The nanobody covers a surface made of one helix, a neighboring strand and the loops around them on a TonB-like protein from Microvirga. All structures and binding outcomes here come from prediction, and none has been measured.

Target: MKQLAFGLTAVLLASTAAVAQQAPVGPPVNTLQEMGTALWSCWTPPPDTQNFQVTIRFSLKRSGEVLGKPMITYSTFNGTDEEQRIIMDRILASLDACTPVNLTPALGGAVAGRMLIMTFTSPSTKA

Starting nanobody: QVQLVESGGGLVQPGGSLRLSCAASGFTIRLPIMGWYRQAPGKQRELVARFNSYGRTTYADSVKGRFTISGDNAKNTVYLQMNSLKPEDTAVYYCNAEGASEGLVFIPKYYWGQGTQVTVSS

A model of the two together, with the target as the first chain:
């Protein structure tokens, strides 16, 4: 009781919970296409990687935060296990950097908890 | 009928500057990701710079500090300001746009321009 200074720092948990919530990333998105593009916008394939395709399964909260743990559901590589690990690490970092997605309330309600499938690839090297 | 039309390429001396423009039309997708790629003879096409309406930019290491990508969403146009040009920057530069498919399954759609030649030579 004589250490209310700790009590002020312990109210920190309620304050830090509010402070810990990040602002949504980017302008509001109203459609599934815009949401997909927004999630993709932080993606940067590793240099010199070619001919890969990685598909993940994940969900979002109404807030646009990732719900649960994303899972690989499909991959094709013509590379080493190390290259695959690098690509997967970049995919996960991309999702982290672009969430919370700035969902409109209607879109957030429509997608909350639903299964989303997203494919990551490099652009074609041929015009 | 998405169309990407590049302009601003040409011949320039080492140390010179060029500004590339890419005008996009026919998009139904708001907020596409726009970018520039380049391909030198005998080499694979490589990312130069990427820009989106979310304020994120990405540059190849070889061009950082020399090239600047920017956009004008009102005109659906992306620009590449190229300064301190070097002979190794000689390539065909391609405008690119990226967007997602419809639905809960997101598959990337990539759109390409015809390219504009940049030649850096004495």
């Amino acid at each position: 009781m004589k250490q209310l200074a700790f009590g002020l720092t312990a109210v920190l948990l309620a304050s830090t919970a509010a402070v810990a919530q990040q602002a949504p990333v980017g302008p509001p998105v109203n459609t599934l296409q815009e949401m997909g593009t927004a999630l993709w916008s932080c993606w940067t394939p590793p240099p010199d990687t070619q001919n890969f395709q990685v598909t993940i399964r994940f969900s979002l909260k109404r807030s646009g935060e990732v719900l649960g743990k994303p899972m690989i559901t499909y991959s094709t590589f013509n590379g080493t296990d190390e290259e695959q690990r690098i690509i997967m690490d970049r995919i996960l970092a991309s999702l982290d950097a672009c969430t919370p997605v700035n969902l409109t309330p209607a879109l957030g309600g429509a997608v909350a908890g639903r299964m989303l499938i997203m494919t990551f690839t490099s652009p074609s090297t041929k015009a | 009928q998405v169309q990407l039309v590049e302009s601003g390429g040409g011949l320039v001396q080492p140390g010179g500057s060029l500004r590339l423009s890419c005008a996009a039309s026919g998009f139904t997708i708001r907020l596409p990701i726009m970018g520039w790629y380049r391909q030198a003879p005998g080499k694979q096409r490589e990312l130069v710079a990427r820009f989106n309406s979310y304020g994120r930019t990405t540059y190849a290491d070889s061009v950082k500090g020399r090239f600047t990508i920017s956009g004008d969403n009102a005109k659906n146009t992306v620009y590449l300001q190229m300064n301190s040009l070097k002979p190794e920057d000689t390539a065909v530069y391609y405008c690119n746009a990226e967007g997602a498919s419809e639905g809960l399954v997101f598959i990337p759609k990539y759109y390409w321009g015809q390219g504009t030649q940049v030649t850096v030579s004495s």

Numbering is sequential along each chain, with no antibody scheme applied. At the start, the nanobody's CDR1 and CDR2 meet the target helix spanning Leu32 to Ser41, while CDR3 lies between that helix and the strand around target Ile117. Every swap is in the nanobody, and each variant is built on and compared with the current lead, the best design so far.

The first variant is p.Ser53Val/p.Ser101Thr/p.Phe106Met. The serines graze target Pro27 and Gln33, respectively, while Phe106 rests on target Leu32, Met35, Gly36, Leu116 and Met118. As a result of these swaps, predicted affinity increases, and all three are carried forward. Met106 trades target Leu32 and Met35 for Leu39 and Phe58, keeping its backbone hydrogen bonds to the strand. A flexible hydrophobic chain may fit this pocket better than a ring, though no swap is tested alone.

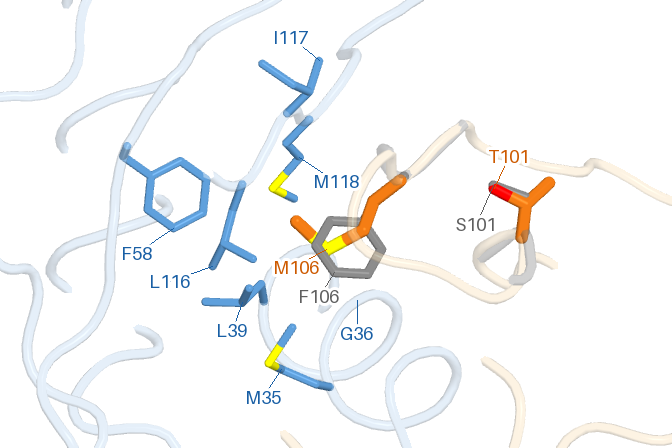
The p.Phe106Met/p.Ser101Thr swaps with target Leu39, Phe58 and Met118, showing old side chains in gray, new ones in orange and target residues in blue. Dashes in these pictures mark polar contacts in a single prediction; the text follows the consensus of the predictions, so the two can differ.

In p.Glu102Pro/p.Gly103Ile, the glutamate being replaced hydrogen-bonds to the backbone of target Gln33, and the glycine brushes target Leu32. For this pair, the model expects binding to fall sharply. Both new residues make only glancing contact, and nanobody Ala100 loses its backbone bond to target Thr37. Two conformationally restricted residues probably distort this stretch of CDR3.

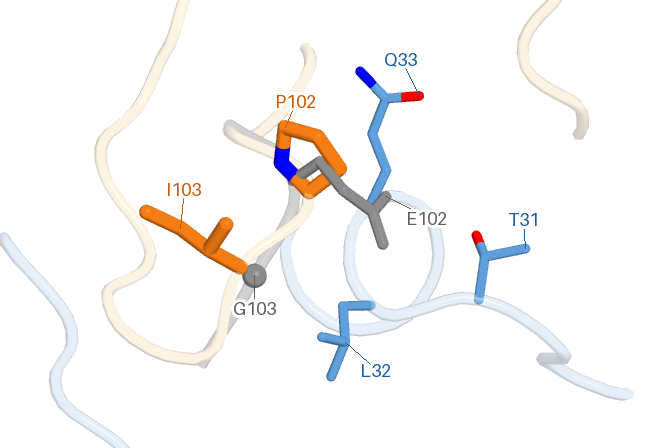
The p.Glu102Pro/p.Gly103Ile swaps beside target Leu32 and Gln33.

Nanobody Thr28 lightly touches target Gln33, and Tyr110 bonds to the backbone of target Thr121 while resting on Pro123. When it comes to p.Thr28Met/p.Tyr110Trp, predicted binding stays about where it was, and the current lead stands. Met28 finds no steady partner. Trp110 covers target Thr121 to Pro123, but nanobody Trp112 loses Pro123, so the contacts may simply be redistributed.

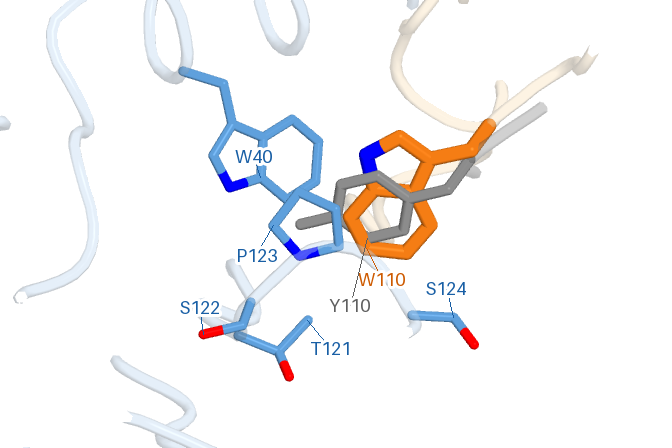
The p.Tyr110Trp swap with target Thr121, Ser122 and Pro123.

The variant p.Thr28Tyr/p.Ile107Tyr changes that threonine again, plus an isoleucine that skims target Trp40 and Thr119. The expected effect on affinity is negligible, and neither swap is kept. Tyr28 makes no lasting contact. Tyr107 settles on target Thr119, but nanobody Met106 loses target Gly36 and Leu116, perhaps cancelling any gain.

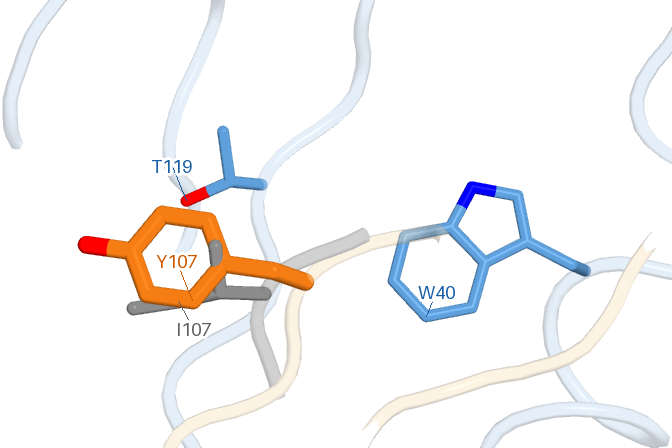
The p.Ile107Tyr swap with target Trp40 and Thr119.

With p.Asn52Ala/p.Tyr110Glu, the residues replaced are an asparagine just touching target Ser41 and the tyrosine on target Thr121 and Pro123. Against the current lead, modelled binding is judged about equivalent, so nothing changes. Ala52 sits against target Ser41 and Glu110 hydrogen-bonds to target Ser124. Several contacts with target Pro123 disappear, suggesting that this tail contributes little.

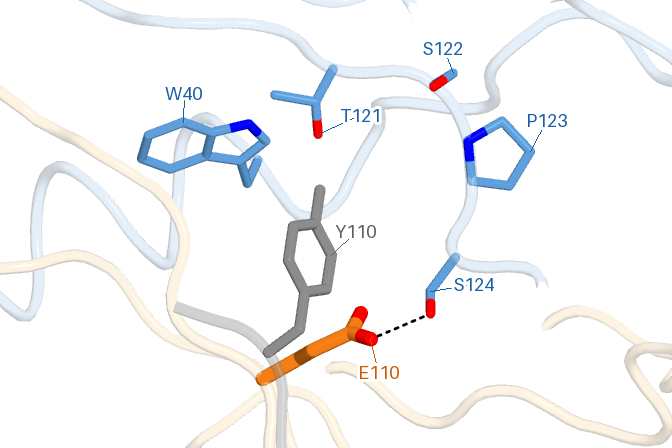
The p.Tyr110Glu swap with target Pro123 and Ser124.

In p.Gly55Met/p.Thr58Glu/p.Met106Glu, Gly55 has no regular partner, Thr58 grazes target Thr44, and Met106 fills the pocket between helix and strand. As a result of these swaps, predicted affinity decreases steeply. The model cannot place the nanobody reliably, so there are no new contacts to read. Burying a charge among hydrophobic residues is a likely cause, though the CDR2 swaps may contribute.

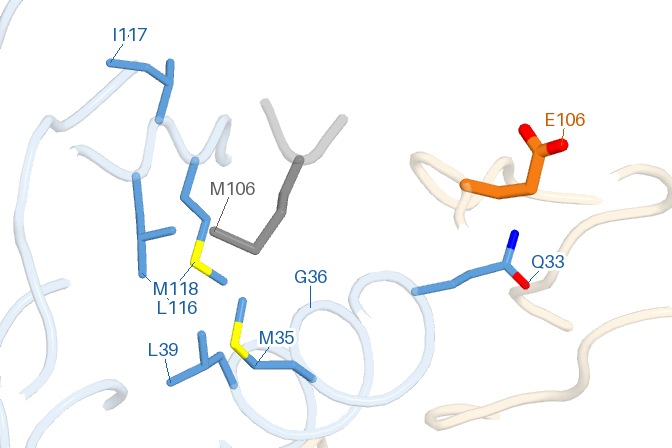
The p.Met106Glu swap, laid onto the earlier design's pose, with target Leu39, Leu116 and Met118.

Next comes p.Gly99Gln/p.Glu102Asp, where the glycine brushes target Thr37 and the glutamate bonds to the backbone of target Gln33. For these swaps, the model expects binding to rise, and the variant becomes the current lead. Asp102 lies against target Gln33, while Gln99 only skims the helix. In CDR1, Thr28 gains a hydrogen bond to target Gln33, and Ile29 gains contact with target Glu34 and Thr37. The benefit may come indirectly, from better seating of that loop.

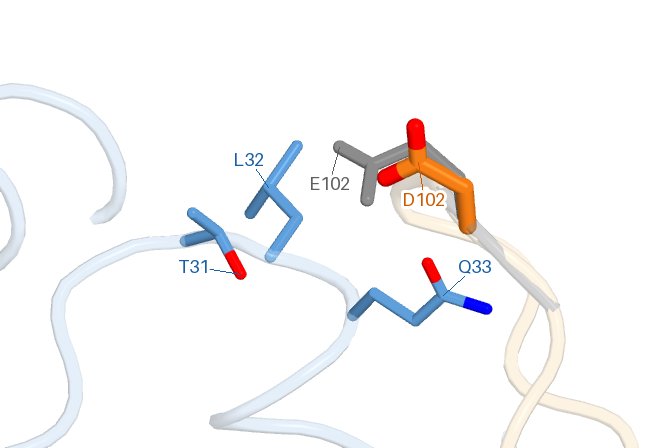
The p.Glu102Asp swap beside target Leu32 and Gln33.

Nanobody Tyr54 rests on target Pro27, Val29, Thr37, Ala38 and Ser41, and Tyr110 now lies on target Trp40, Ser122 and Pro123. With p.Tyr54Leu/p.Tyr110His, predicted binding stays roughly the same, and the tyrosines are retained. Leu54 moves to target Val25 and Cys98, while His110 keeps only Trp40. Nanobody Leu31 and Val53 pick up target Pro27 and Ala38, which may compensate.

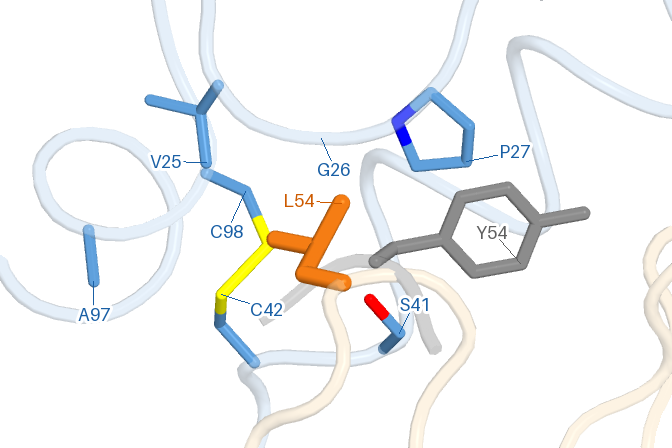
The p.Tyr54Leu swap with target Val25, Pro27 and Cys98.

In p.Ala100His/p.Gly103Ile/p.Ile107Gln, the alanine sits against target Gly36 and Thr37, with backbone bonds to Gln33 and Thr37. The glycine and isoleucine graze target Leu32 and Thr119, respectively. The predicted effect on affinity is strongly detrimental. His100 bonds to target Trp40 instead, Ile103 has no steady contact, and Gln107 meets target Thr119. CDR1 also loses its recent gains. Histidine may be too bulky so close to the helix, although Ile103 appears in both this and an earlier steep decline.

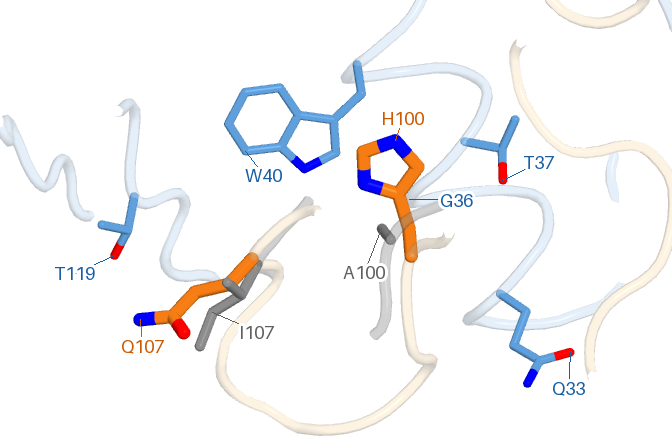
The p.Ala100His/p.Ile107Gln swaps with target Gly36, Thr37, Trp40 and Thr119.

The variant p.Thr58Ile/p.Glu98Leu replaces a threonine with no steady contact at this stage and a glutamate that hydrogen-bonds to target Trp40. Compared with the current lead, its modelled binding is judged better, and both swaps are adopted. Leu98 lies against the tryptophan, nanobody Met106 gains a backbone bond to it, and Ile58 brushes target Thr44. Leucine plausibly covers the indole ring without the cost of stripping water from a charge, but the swaps are not separated.

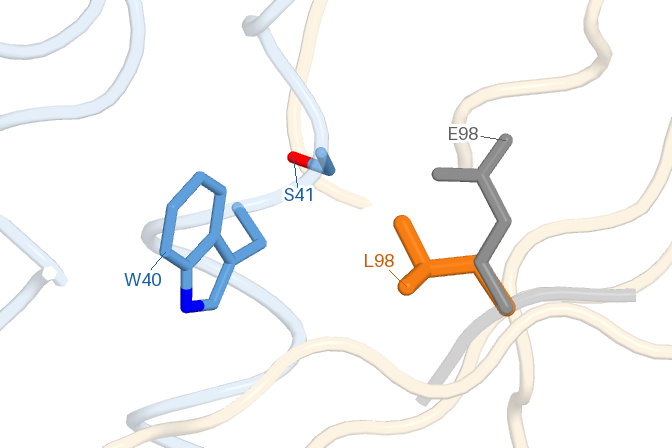
The p.Glu98Leu swap with target Trp40 and Ser41.

Nanobody Ile29 contacts target Gln33, Glu34 and Thr37, and Pro108 rests on target Trp40. As a result of p.Ile29Tyr/p.Pro108Phe, predicted affinity drops greatly. Phe108 adds target Gly36 and Met118, but Tyr29 keeps only Gln33, and nanobody Thr28 and Asn52 lose their hydrogen bonds to the helix. The larger rings may push the loops out of place.

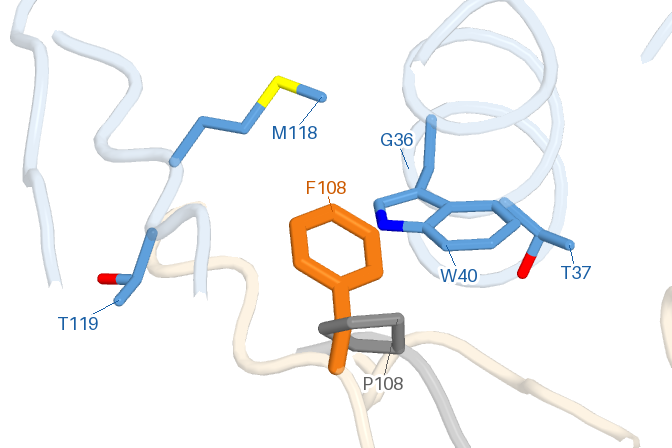
The p.Pro108Phe swap with target Gly36, Trp40 and Met118.

In p.Val53Pro/p.Thr101Leu, the valine skims target Gly26 and Pro27, and the threonine skims target Gln33. For this variant, the model expects binding to fall a long way. Pro53 still grazes target Pro27 and Leu101 has no steady partner, but the pose shifts and CDR1 loses contacts with the helix. These lightly touching positions may matter for loop shape.

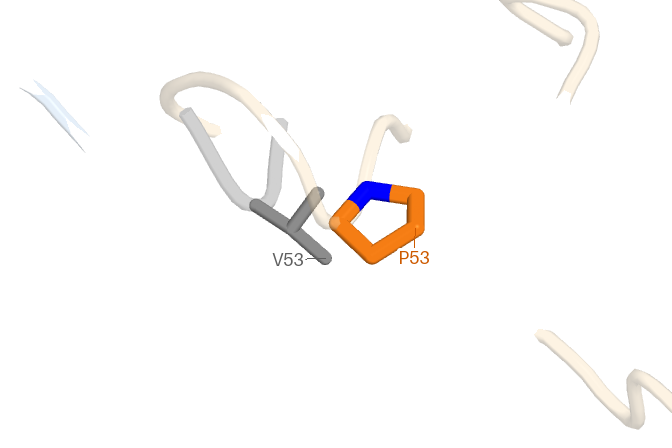
The p.Val53Pro swap, with no target residue near enough to draw.

The variant p.Pro108Phe/p.Tyr110Asp revisits the proline on target Trp40, along with the tyrosine, which now only brushes target Trp43. Here, predicted binding gets worse. Phe108 stays on target Trp40, Asp110 makes no stable contact, and nanobody Asn52 again loses its bond to the backbone of target Ser41. That repeated loss points toward Phe108, without isolating it.

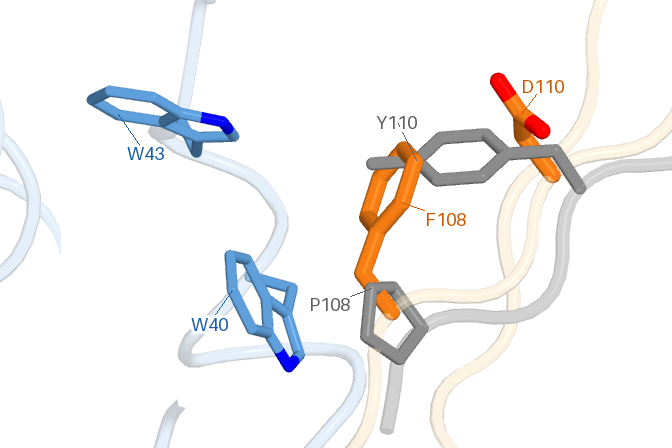
The p.Pro108Phe/p.Tyr110Asp swaps with target Trp40 and Trp43.

With p.Leu98Ile/p.Met106Val, the swaps fall on the leucine against target Trp40 and the methionine in the pocket. The expected effect on affinity is detrimental. Ile98 still touches the tryptophan, but Val106 misses target Leu39, Phe58 and Leu116. Valine is probably too short to fill the space.

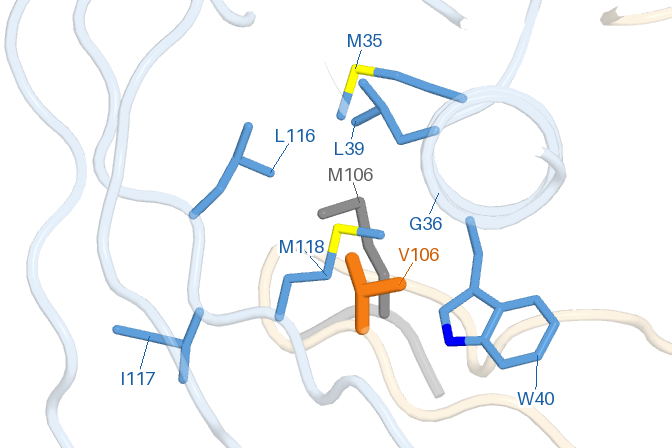
The p.Met106Val swap with target Leu39, Leu116 and Met118.

In p.Gly103Asp/p.Tyr110Gly, the old residues graze target Leu32 and Trp43, respectively. Against the current lead, modelled binding is judged far worse. Asp103 barely reaches target Leu32, Gly110 has no steady contact, and nanobody Asn52 loses a bond to target Ser41. These modest changes do not explain so large a decline. The loop may need glycine's backbone freedom at 103.

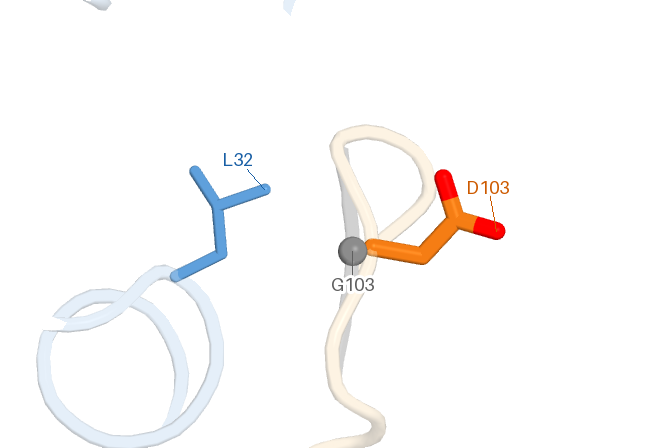
The p.Gly103Asp swap beside target Leu32.

Nanobody Thr28 bonds to target Gln33, Val105 rests on target Ile117, and Tyr110 brushes target Trp43. As a result of p.Thr28Val/p.Val105Pro/p.Tyr110Val, predicted affinity decreases sharply. Neither new valine holds a contact. Pro105 still touches target Ile117, but nanobody Leu104 loses its backbone bond to that residue. Proline likely disturbs the strand pairing, and losing the Thr28 hydroxyl may add to the cost.

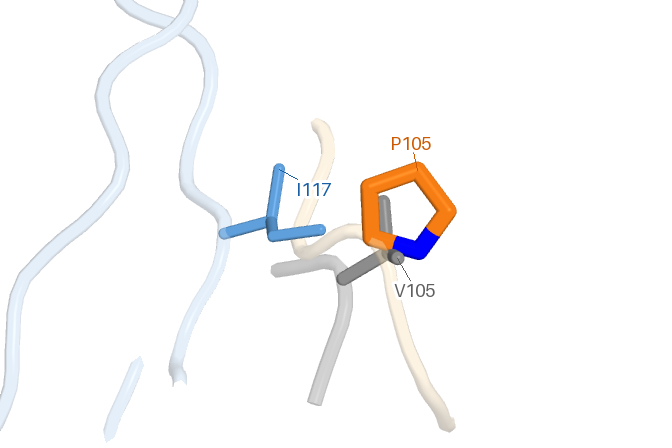
The p.Val105Pro swap with target Ile117.

The best design overall is p.Ser53Val/p.Thr58Ile/p.Glu98Leu/p.Gly99Gln/p.Ser101Thr/p.Glu102Asp/p.Phe106Met. It is predicted to bind far better than the start, with a confidently modelled interface.

Final nanobody: QVQLVESGGGLVQPGGSLRLSCAASGFTIRLPIMGWYRQAPGKQRELVARFNVYGRTIYADSVKGRFTISGDNAKNTVYLQMNSLKPEDTAVYYCNALQATDGLVMIPKYYWGQGTQVTVSS

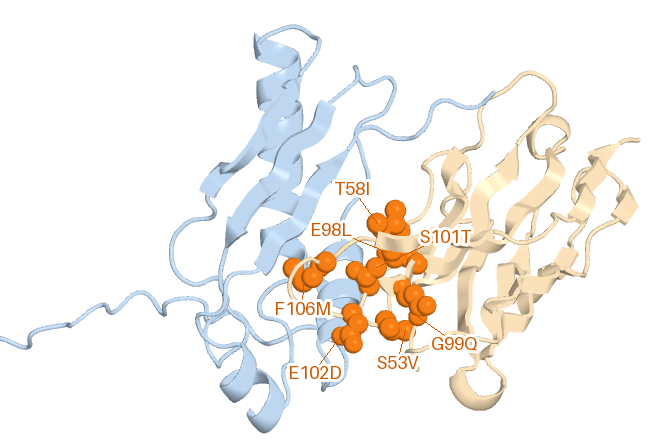
The final complex, with the target pale blue, the nanobody pale orange and side chains that differ from the start as orange spheres.

The predictions favor a nanobody whose Leu104 and Met106 pair by backbone with target Ile117, with a long, flexible hydrophobic side chain at 106 reaching target Leu39 and Phe58. Target Trp40 appears to suit compact nonpolar neighbors, Leu98 and Pro108. Along the helix, the favored arrangement has a small Ala100 against target Gly36 and Thr37, Ile29 alongside, and Thr28 and Asp102 at target Gln33. Nanobody Arg50 and Asn52 supply hydrogen bonds around target Ser41, while positions 54 and 110 tolerate some variation.

The predictions argue against a charged or short side chain at 106, bulk at 29, 100 or 108, new prolines at 53, 102 or 105, and replacing Gly103. Each caution comes from combined swaps, so the blame on any single position remains an inference.